Nanobody mutations against a Chromatium okenii DUF1566 protein

The nanobody (VHH) covers a surface made mostly of loops, with a few strand residues among them, on a DUF1566 domain-containing protein from Chromatium okenii. The patch mixes prolines, glycines and polar residues with hydrophobic and charged side chains. Every structure and outcome here comes from computation, and none from an assay.

Target sequence, which may be one domain of the protein: MNTAAFGTIKPVKWSAAIWLCWAFFHCAMAADIPSAADRCVGGVAETTPSTDFATIDDGSRVLHKPTTLEWQSCALGQKWNAANGICDGKPQIFSWAQVTRLTATLTDNWRLPTDAELLSIVEKCHLAPAINTQVFPNTPGTLFWSASLDKGSVERIWSVSFFTGKPHRPGKIQTAKIRLVRGTFKPPAP

Starting nanobody: QVQLVESGGGLVQAGGSLRLSCAASGIISDIDAVGWYRQAPGKERELVAGIYVDNGLTYYADSVKGRFTISRDNAKNTVYLQMNSLKPEDTAVYYCAAASTGRRSGYYWGQGTQVTVSS

Here is the predicted structure of the unmutated complex.
Amino acid sequence: MNTAAFGTIKPVKWSAAIWLCWAFFHCAMAADIPSAADRCVGGVAETTPSTDFATIDDGSRVLHKPTTLEWQSCALGQKWNAANGICDGKPQIFSWAQVTRLTATLTDNWRLPTDAELLSIVEKCHLAPAINTQVFPNTPGTLFWSASLDKGSVERIWSVSFFTGKPHRPGKIQTAKIRLVRGTFKPPAP
Amino acid sequence: QVQLVESGGGLVQAGGSLRLSCAASGIISDIDAVGWYRQAPGKERELVAGIYVDNGLTYYADSVKGRFTISRDNAKNTVYLQMNSLKPEDTAVYYCAAASTGRRSGYYWGQGTQVTVSS
Repeated sequence: MNTAAFGTIKPVKWSAAIWLCWAFFHCAMAADIPSAADRCVGGVAETTPSTDFATIDDGSRVLHKPTTLEWQSCALGQKWNAANGICDGKPQIFSWAQVTRLTATLTDNWRLPTDAELLSIVEKCHLAPAINTQVFPNTPGTLFWSASLDKGSVERIWSVSFFTGKPHRPGKIQTAKIRLVRGTFKPPAP
Repeated sequence: QVQLVESGGGLVQAGGSLRLSCAASGIISDIDAVGWYRQAPGKERELVAGIYVDNGLTYYADSVKGRFTISRDNAKNTVYLQMNSLKPEDTAVYYCAAASTGRRSGYYWGQGTQVTVSS
């Protein structure tokens, strides 16, 4: 059995099933298979499969190859935990006034995403949170601010909910979370 | 673990009303949003209405805006869906769902409650 093609899986509690794969198996992924396909609602294909992302550094950032955008893996206010591949702590909650102050302090080309950019990481096959949590762990199923102003109302800002997977227009006095992005957006083909 | 128990489904004539309840128990401190999904036979499960714990904002699918109202009773850890002006197209199993950011992000589902709207 050629195990080199599958890479090394971190042991959590080694399952005896891995040791049962040593004959003429297609190891029908006798290794513990991630349940990403099991998370999809039937009939809906993944729109942000994990294979579309490349990890950067210790996984604290990811490149989304189809859109050429680099994202922080954690929502702002959480702390990346490289040892466990998770985002620790609660995301910070921002009013729009706080967003305005935050964006004045950002460095290294980090910025607030547009609504189209946030929508590009919505996972349409998941029902809550509507995001690939293998790539963006511990993402709350709540509203995330975008940089996109609502041309129809000066008191509202476009946001994306990762509970609904849809855009919303909360008022500026409401609160939402932030995920930072950088890079030049390549929109998906129509 | 979070457990969700729906109640309030049943048979109702078109134009009538029902109120669904979703009672949450267990470790509920990490719940970020609660919502109602529905699934008609042969169709995919769809989000109908949601409420966000942090700020109390609500979401409604276009097909139910103006007819359905979601609300939350914090003291009872219960979310309600008031369904007015019911149509035969609203016939489905209705599921309560809660989004969580605990140690493993995910969501919890109730067992569902049948709503049948006859014409």

Residues are numbered sequentially along each chain, not by an antibody scheme. Each mutant is compared with the parent, meaning the best design so far. The first parent is the starting nanobody, whose placement on the target is uncertain.

1. Y59I, in CDR2, is predicted to be deleterious. A branched aliphatic side chain replaces an aromatic ring and its hydroxyl. Neither parent nor mutant docks convincingly, so no particular contact can be blamed.

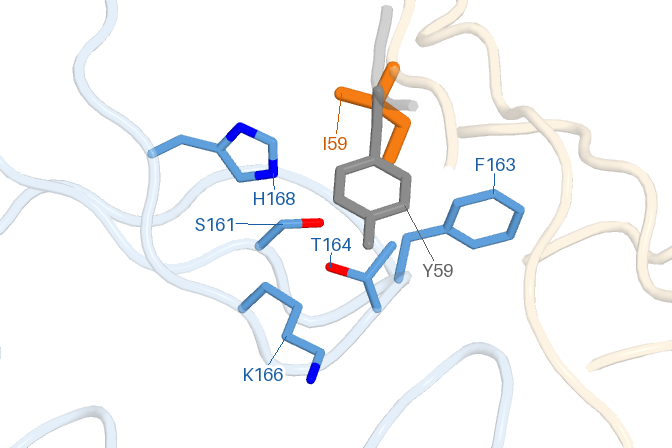
Y59I, with the old side chain in gray, the new one in orange, and target residues including Phe163, Thr164 and Lys166 in blue. Here and below, any dashes link polar atoms that lie close in one sampled model; some don't hold up in repeat predictions, and the text doesn't count them.

2. D54S ranks worse than the parent. It shortens a CDR2 side chain and removes its negative charge. The binding mode is unresolved with either residue, which leaves the drop unexplained.

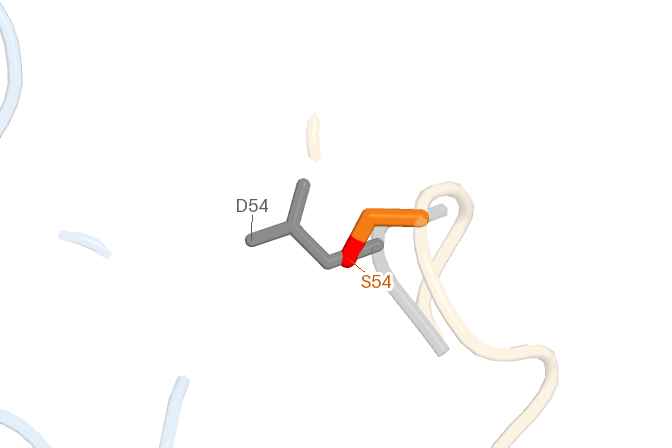
D54S, with the parent superposed on the mutant's pose and no target residue near enough to draw.

3. For Y52H the predicted effect is negative. Histidine keeps a ring at this CDR2 position, but a smaller and more polar one. Again there is no dependable model of the complex to interpret.

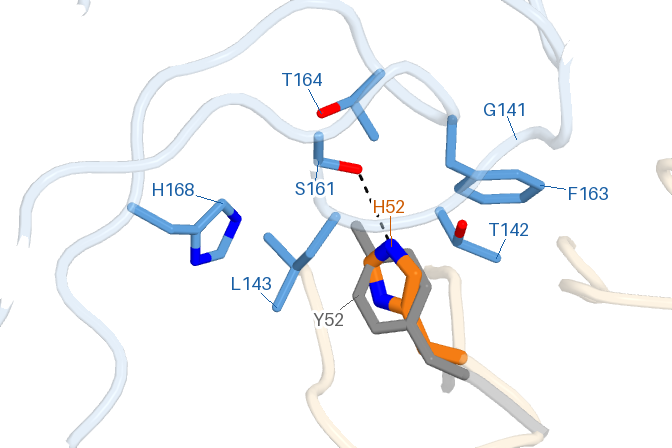
Y52H beside target Thr142, Leu143, Ser161 and Phe163.

4. D32H is expected to reduce affinity. This CDR1 mutation trades a carboxylate for a bulkier, mostly uncharged ring. The nanobody's position remains uncertain, so contacts offer no explanation.

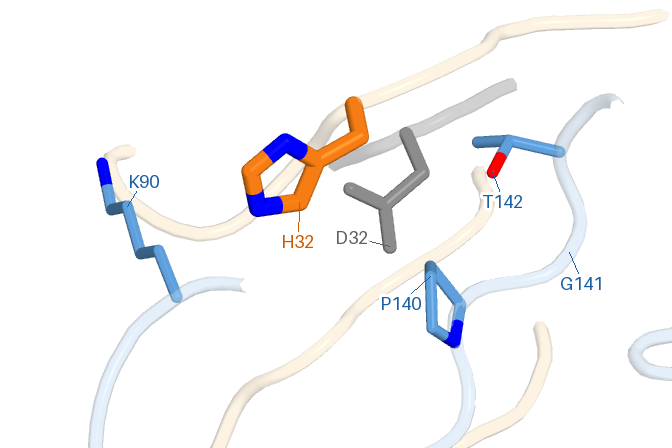
D32H with target Lys90, Pro140, Gly141 and Thr142.

5. G35D also ranks worse. It puts a charge where CDR1 has no side chain, which can be costly in a tight space, but without a reliable pose that is only a guess. The starting nanobody remains the parent.

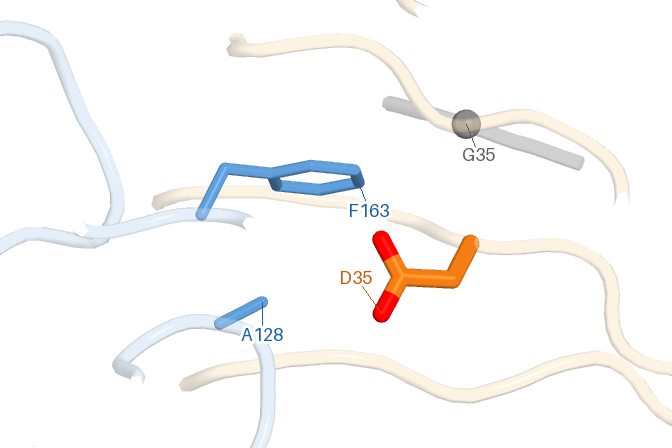
G35D near target Ala128 and Phe163.

6. R104P, in CDR3, is predicted to be strongly beneficial. The nanobody now takes up a defined position, with its Pro104 resting against target Ile86 and Asn138 and making a main-chain hydrogen bond to the backbone of Asn138. Proline restricts the backbone, so it may hold the loop in a shape that suits this pairing while offering a compact nonpolar surface to Ile86. The mutant becomes the parent.

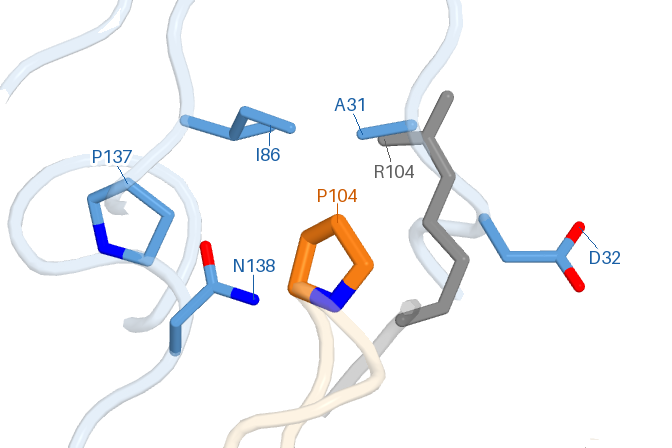
R104P with target Ile86, Pro137 and Asn138.

7. A99S ranks far better. In CDR3, Ala99 only grazes target Gly141, whereas Ser99 forms a hydrogen bond to its backbone. A small hydroxyl probably suits this spot because it can reach the main chain with little added bulk. CDR2 gains as well: the nanobody's Tyr52 now meets target Leu143, and its Tyr59 hydrogen-bonds to target Lys166. A99S is carried forward with R104P.

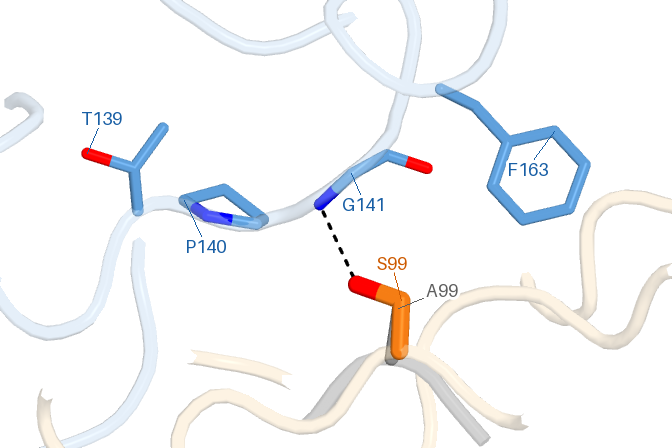
A99S beside target Thr139, Pro140, Gly141 and Phe163.

8. Y52V is expected to reduce affinity sharply. In the parent, Tyr52 lies against target Thr142, Leu143 and Phe163 and hydrogen-bonds to Ser161. With valine, the model no longer places the nanobody with any certainty. Histidine also ranks worse here, though in the starting background, so the site seems to favor tyrosine's combination of a large ring and a far-reaching hydroxyl. Tyr52 stays.

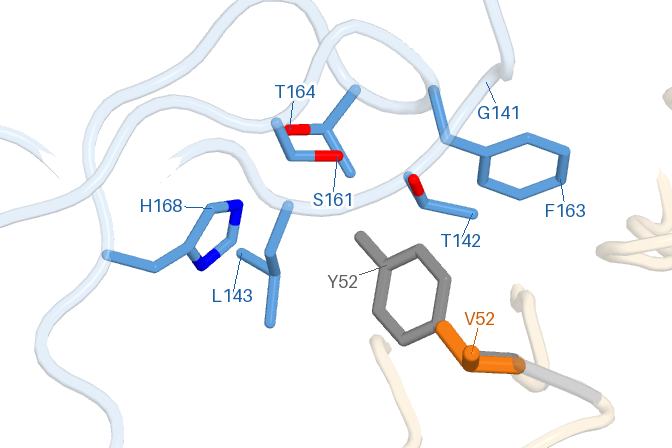
Y52V, superposed on the parent's pose, with target Thr142, Leu143, Ser161 and Phe163.

9. V34W is predicted to be neutral. Valine and tryptophan alike only brush target Phe163 from this CDR1 position, so the extra bulk adds no useful contact. The hydrogen bond from nanobody Tyr59 to target Lys166 disappears at no evident cost. The parent is unchanged.

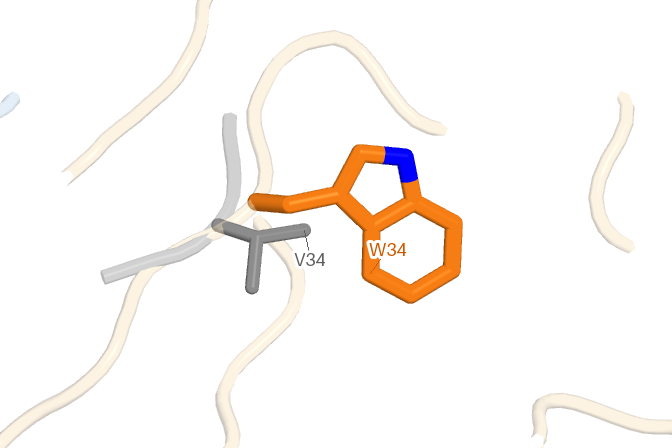
V34W, with no target residue close enough to be shown.

10. For S105M the predicted effect is strongly negative. Ser105 in CDR3 has only glancing contact with the target, around Ala128, Pro129 and Thr133 among others. Methionine presses against Thr133, Pro137 and Asn138, but the pose shifts. Nanobody Arg103 and Pro104 lose their backbone hydrogen bonds to target Asn138, and Pro104 leaves Ile86. The longer side chain appears to win its contacts by displacing the loop, and it is not kept.

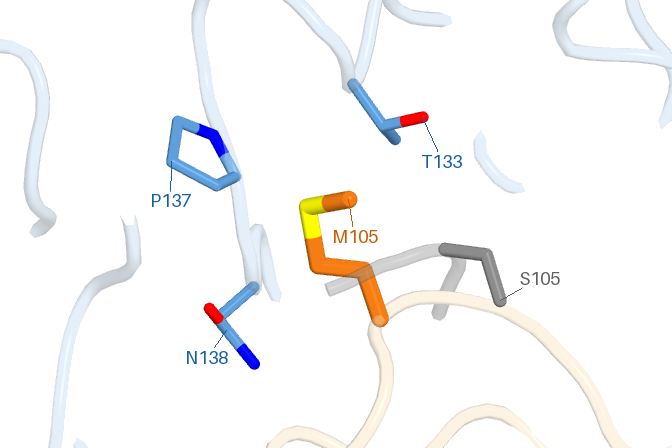
S105M, with the parent superposed on the mutant's pose, near target Thr133, Pro137 and Asn138.

11. P104H ranks worse. Histidine keeps no consistent hold on the target, giving up proline's contact with Ile86 and its backbone bond to Asn138. Nanobody Thr101 and Arg103 also lose their backbone bonds to Asn138, and nanobody Asp32 comes away from target Pro140. A new hydrogen bond from Ser105 to Asn138 does not compensate. Such widespread losses suggest that Pro104 organizes the loop, and it remains in the parent.

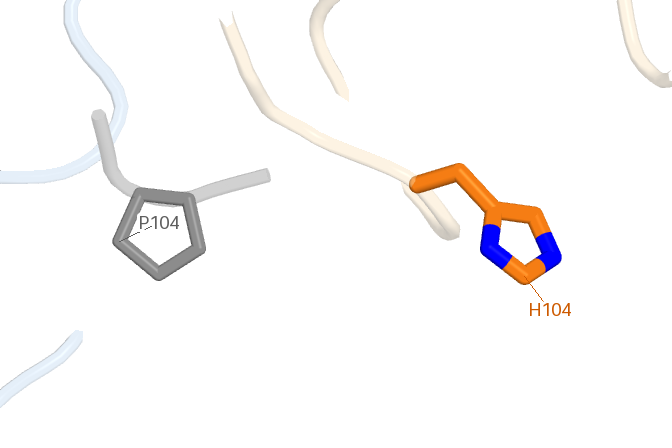
P104H, with the parent superposed on the mutant's pose and no target residue within drawing range.

12. Y107A is expected to enhance affinity. Tyr107 in CDR3 leans on target Ala128 and Pro129. Alanine keeps contact with Ala128 and adds a hydrogen bond between their backbones, while nanobody Ser105 gains a backbone bond to target Thr133. Removing the ring plausibly lets the main chain settle closer. The mutant comes out ahead despite losing the bonds from nanobody Glu44 to the target's Gly42 backbone and from the nanobody's Arg103 backbone to Asn138. It is the new parent.

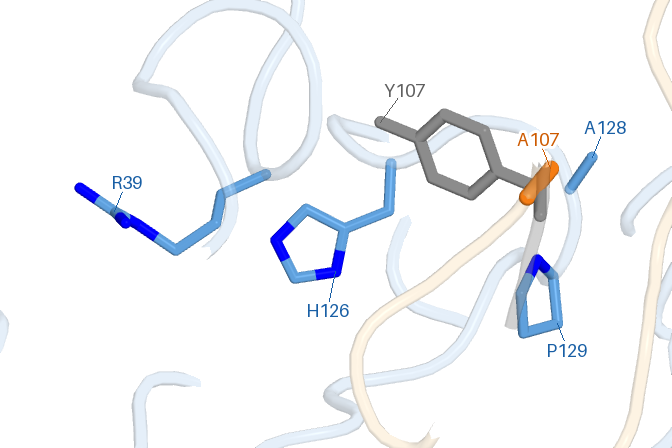
Y107A with target Arg39, His126, Ala128 and Pro129.

13. P104E is predicted to be deleterious. Glutamate finds no lasting partner in place of proline's contacts with target Ile86 and Asn138. Nanobody Arg45 leaves target Leu127, Thr101 leaves Pro91, and Ser105 loses its backbone bond to Thr133. In return, nanobody Ser99 touches target Ala128 and the Gly102 backbone bonds to Asn138. Arginine, histidine and glutamate all trail proline here, which points to shape and rigidity more than charge. Proline is retained.

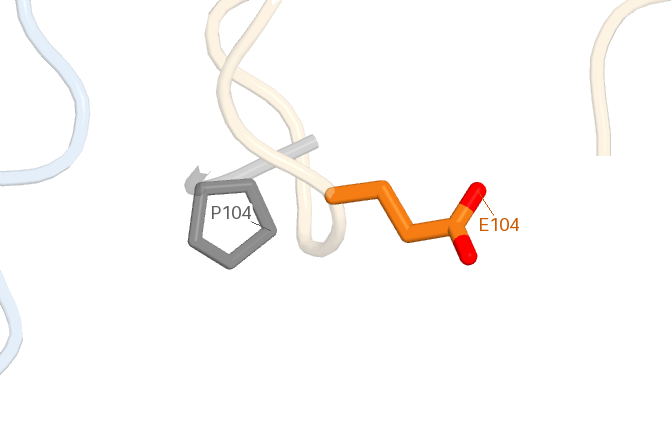
P104E, with the parent superposed on the mutant's pose and no target residue near enough to appear.

14. D30Q ranks level with the parent. Asp30 in CDR1 only skims target Lys90, and glutamine has no regular partner at all. The nearby opposite charges evidently contribute little, and the mutation is not adopted.

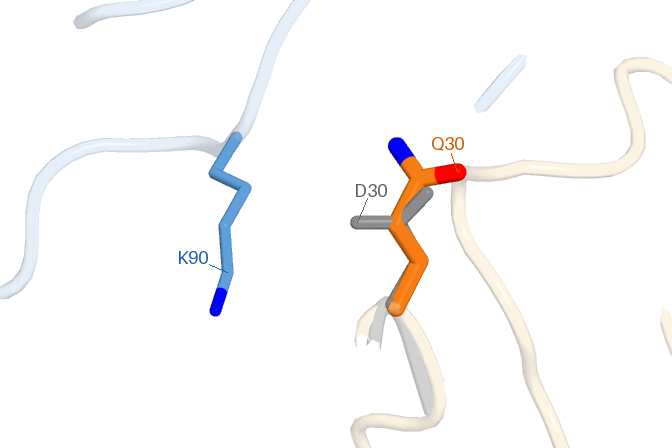
D30Q near target Lys90.

15. For Y59F the predicted effect is negligible. Tyr59 sits against target Thr164 and His168 and hydrogen-bonds to Lys166, while phenylalanine lacks that bond and lies against Phe163 and Thr164. Nanobody Tyr37 gains contact with target Phe163 as Tyr52 loses it. The hydroxyl therefore looks dispensable. The ring may matter more, since isoleucine ranks worse, although that comparison lacks a reliable pose. The parent keeps Tyr59.

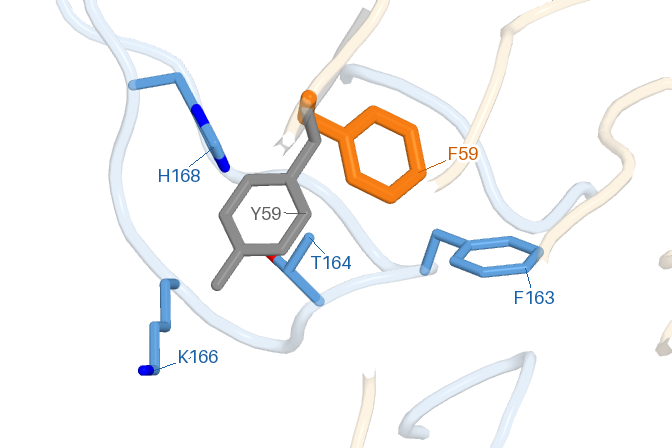
Y59F with target Phe163, Thr164, Lys166 and His168.

16. D30H is predicted to be neutral. Histidine makes fuller contact with target Lys90 than aspartate does, yet gains nothing by it. Together with the glutamine mutant, this suggests a tolerant position at the rim of the interface. Asp30 stays.

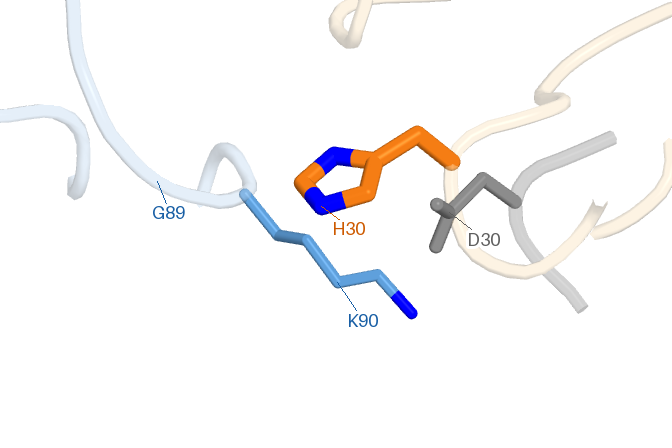
D30H beside target Gly89 and Lys90.

17. T101S, in CDR3, ranks about the same as the parent. Thr101 nestles against target Pro91, Asn138 and Pro140, and its backbone hydrogen-bonds to Asn138. Serine gives up the packing against Asn138 but keeps both proline contacts and the bond, so the methyl group seems to add little. The parent stands.

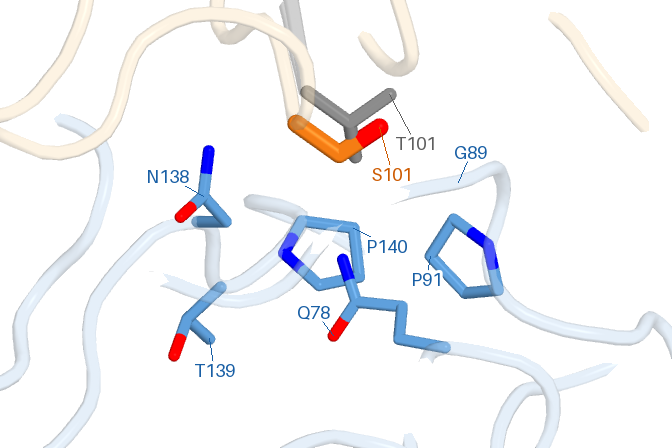
T101S with target Pro91, Asn138, Thr139 and Pro140.

The best design overall is A99S + R104P + Y107A. It ranks far better than the starting nanobody, and its interface is modelled with confidence.

Final nanobody: QVQLVESGGGLVQAGGSLRLSCAASGIISDIDAVGWYRQAPGKERELVAGIYVDNGLTYYADSVKGRFTISRDNAKNTVYLQMNSLKPEDTAVYYCAASSTGRPSGAYWGQGTQVTVSS

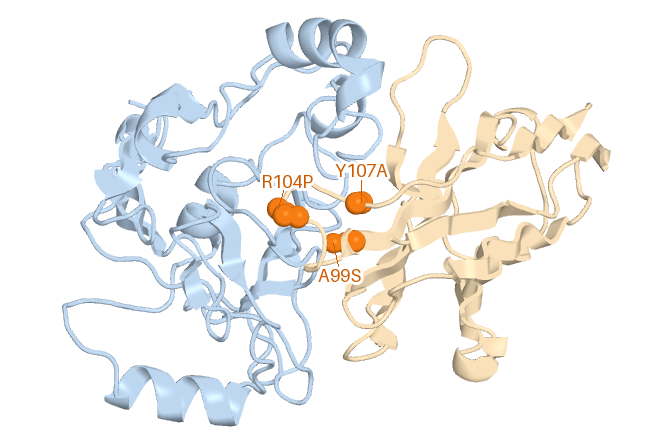
The whole final complex, with the target in pale blue, the nanobody in pale orange and the side chains that differ from the start as orange spheres.

For this target, the predictions favor a CDR3 with compact side chains and close backbone contact. They prefer rigid proline at nanobody position 104, against target Ile86 and Asn138, a small hydroxyl at 99 for the Gly141 backbone, and alanine at 107 for main-chain pairing with Ala128. Serine suits position 105, whose backbone bonds to Thr133, and either threonine or serine serves at 101, against Pro91 and Pro140.

In CDR2, they favor tyrosine at 52, where it spans target Thr142, Leu143 and Phe163 and bonds to Ser161, and an aromatic ring at 59 beside Thr164. Aspartate is preferred at 32 in CDR1 and at 54 in CDR2. In the final model these lie against Pro140 and Thr142 and form a salt bridge with Lys177, respectively, though both were mutated only before a pose emerged. Framework residues Tyr37, Arg45 and Trp109 gather around target Leu127, and Leu47 meets Phe163 and Thr164, but their importance is untested.

The predictions argue against smaller side chains at nanobody position 52, polar or charged replacements for Pro104, a long side chain at 105 and, more tentatively, aspartate at 35. The substitutions tried at 30 and 34 bring no expected gain.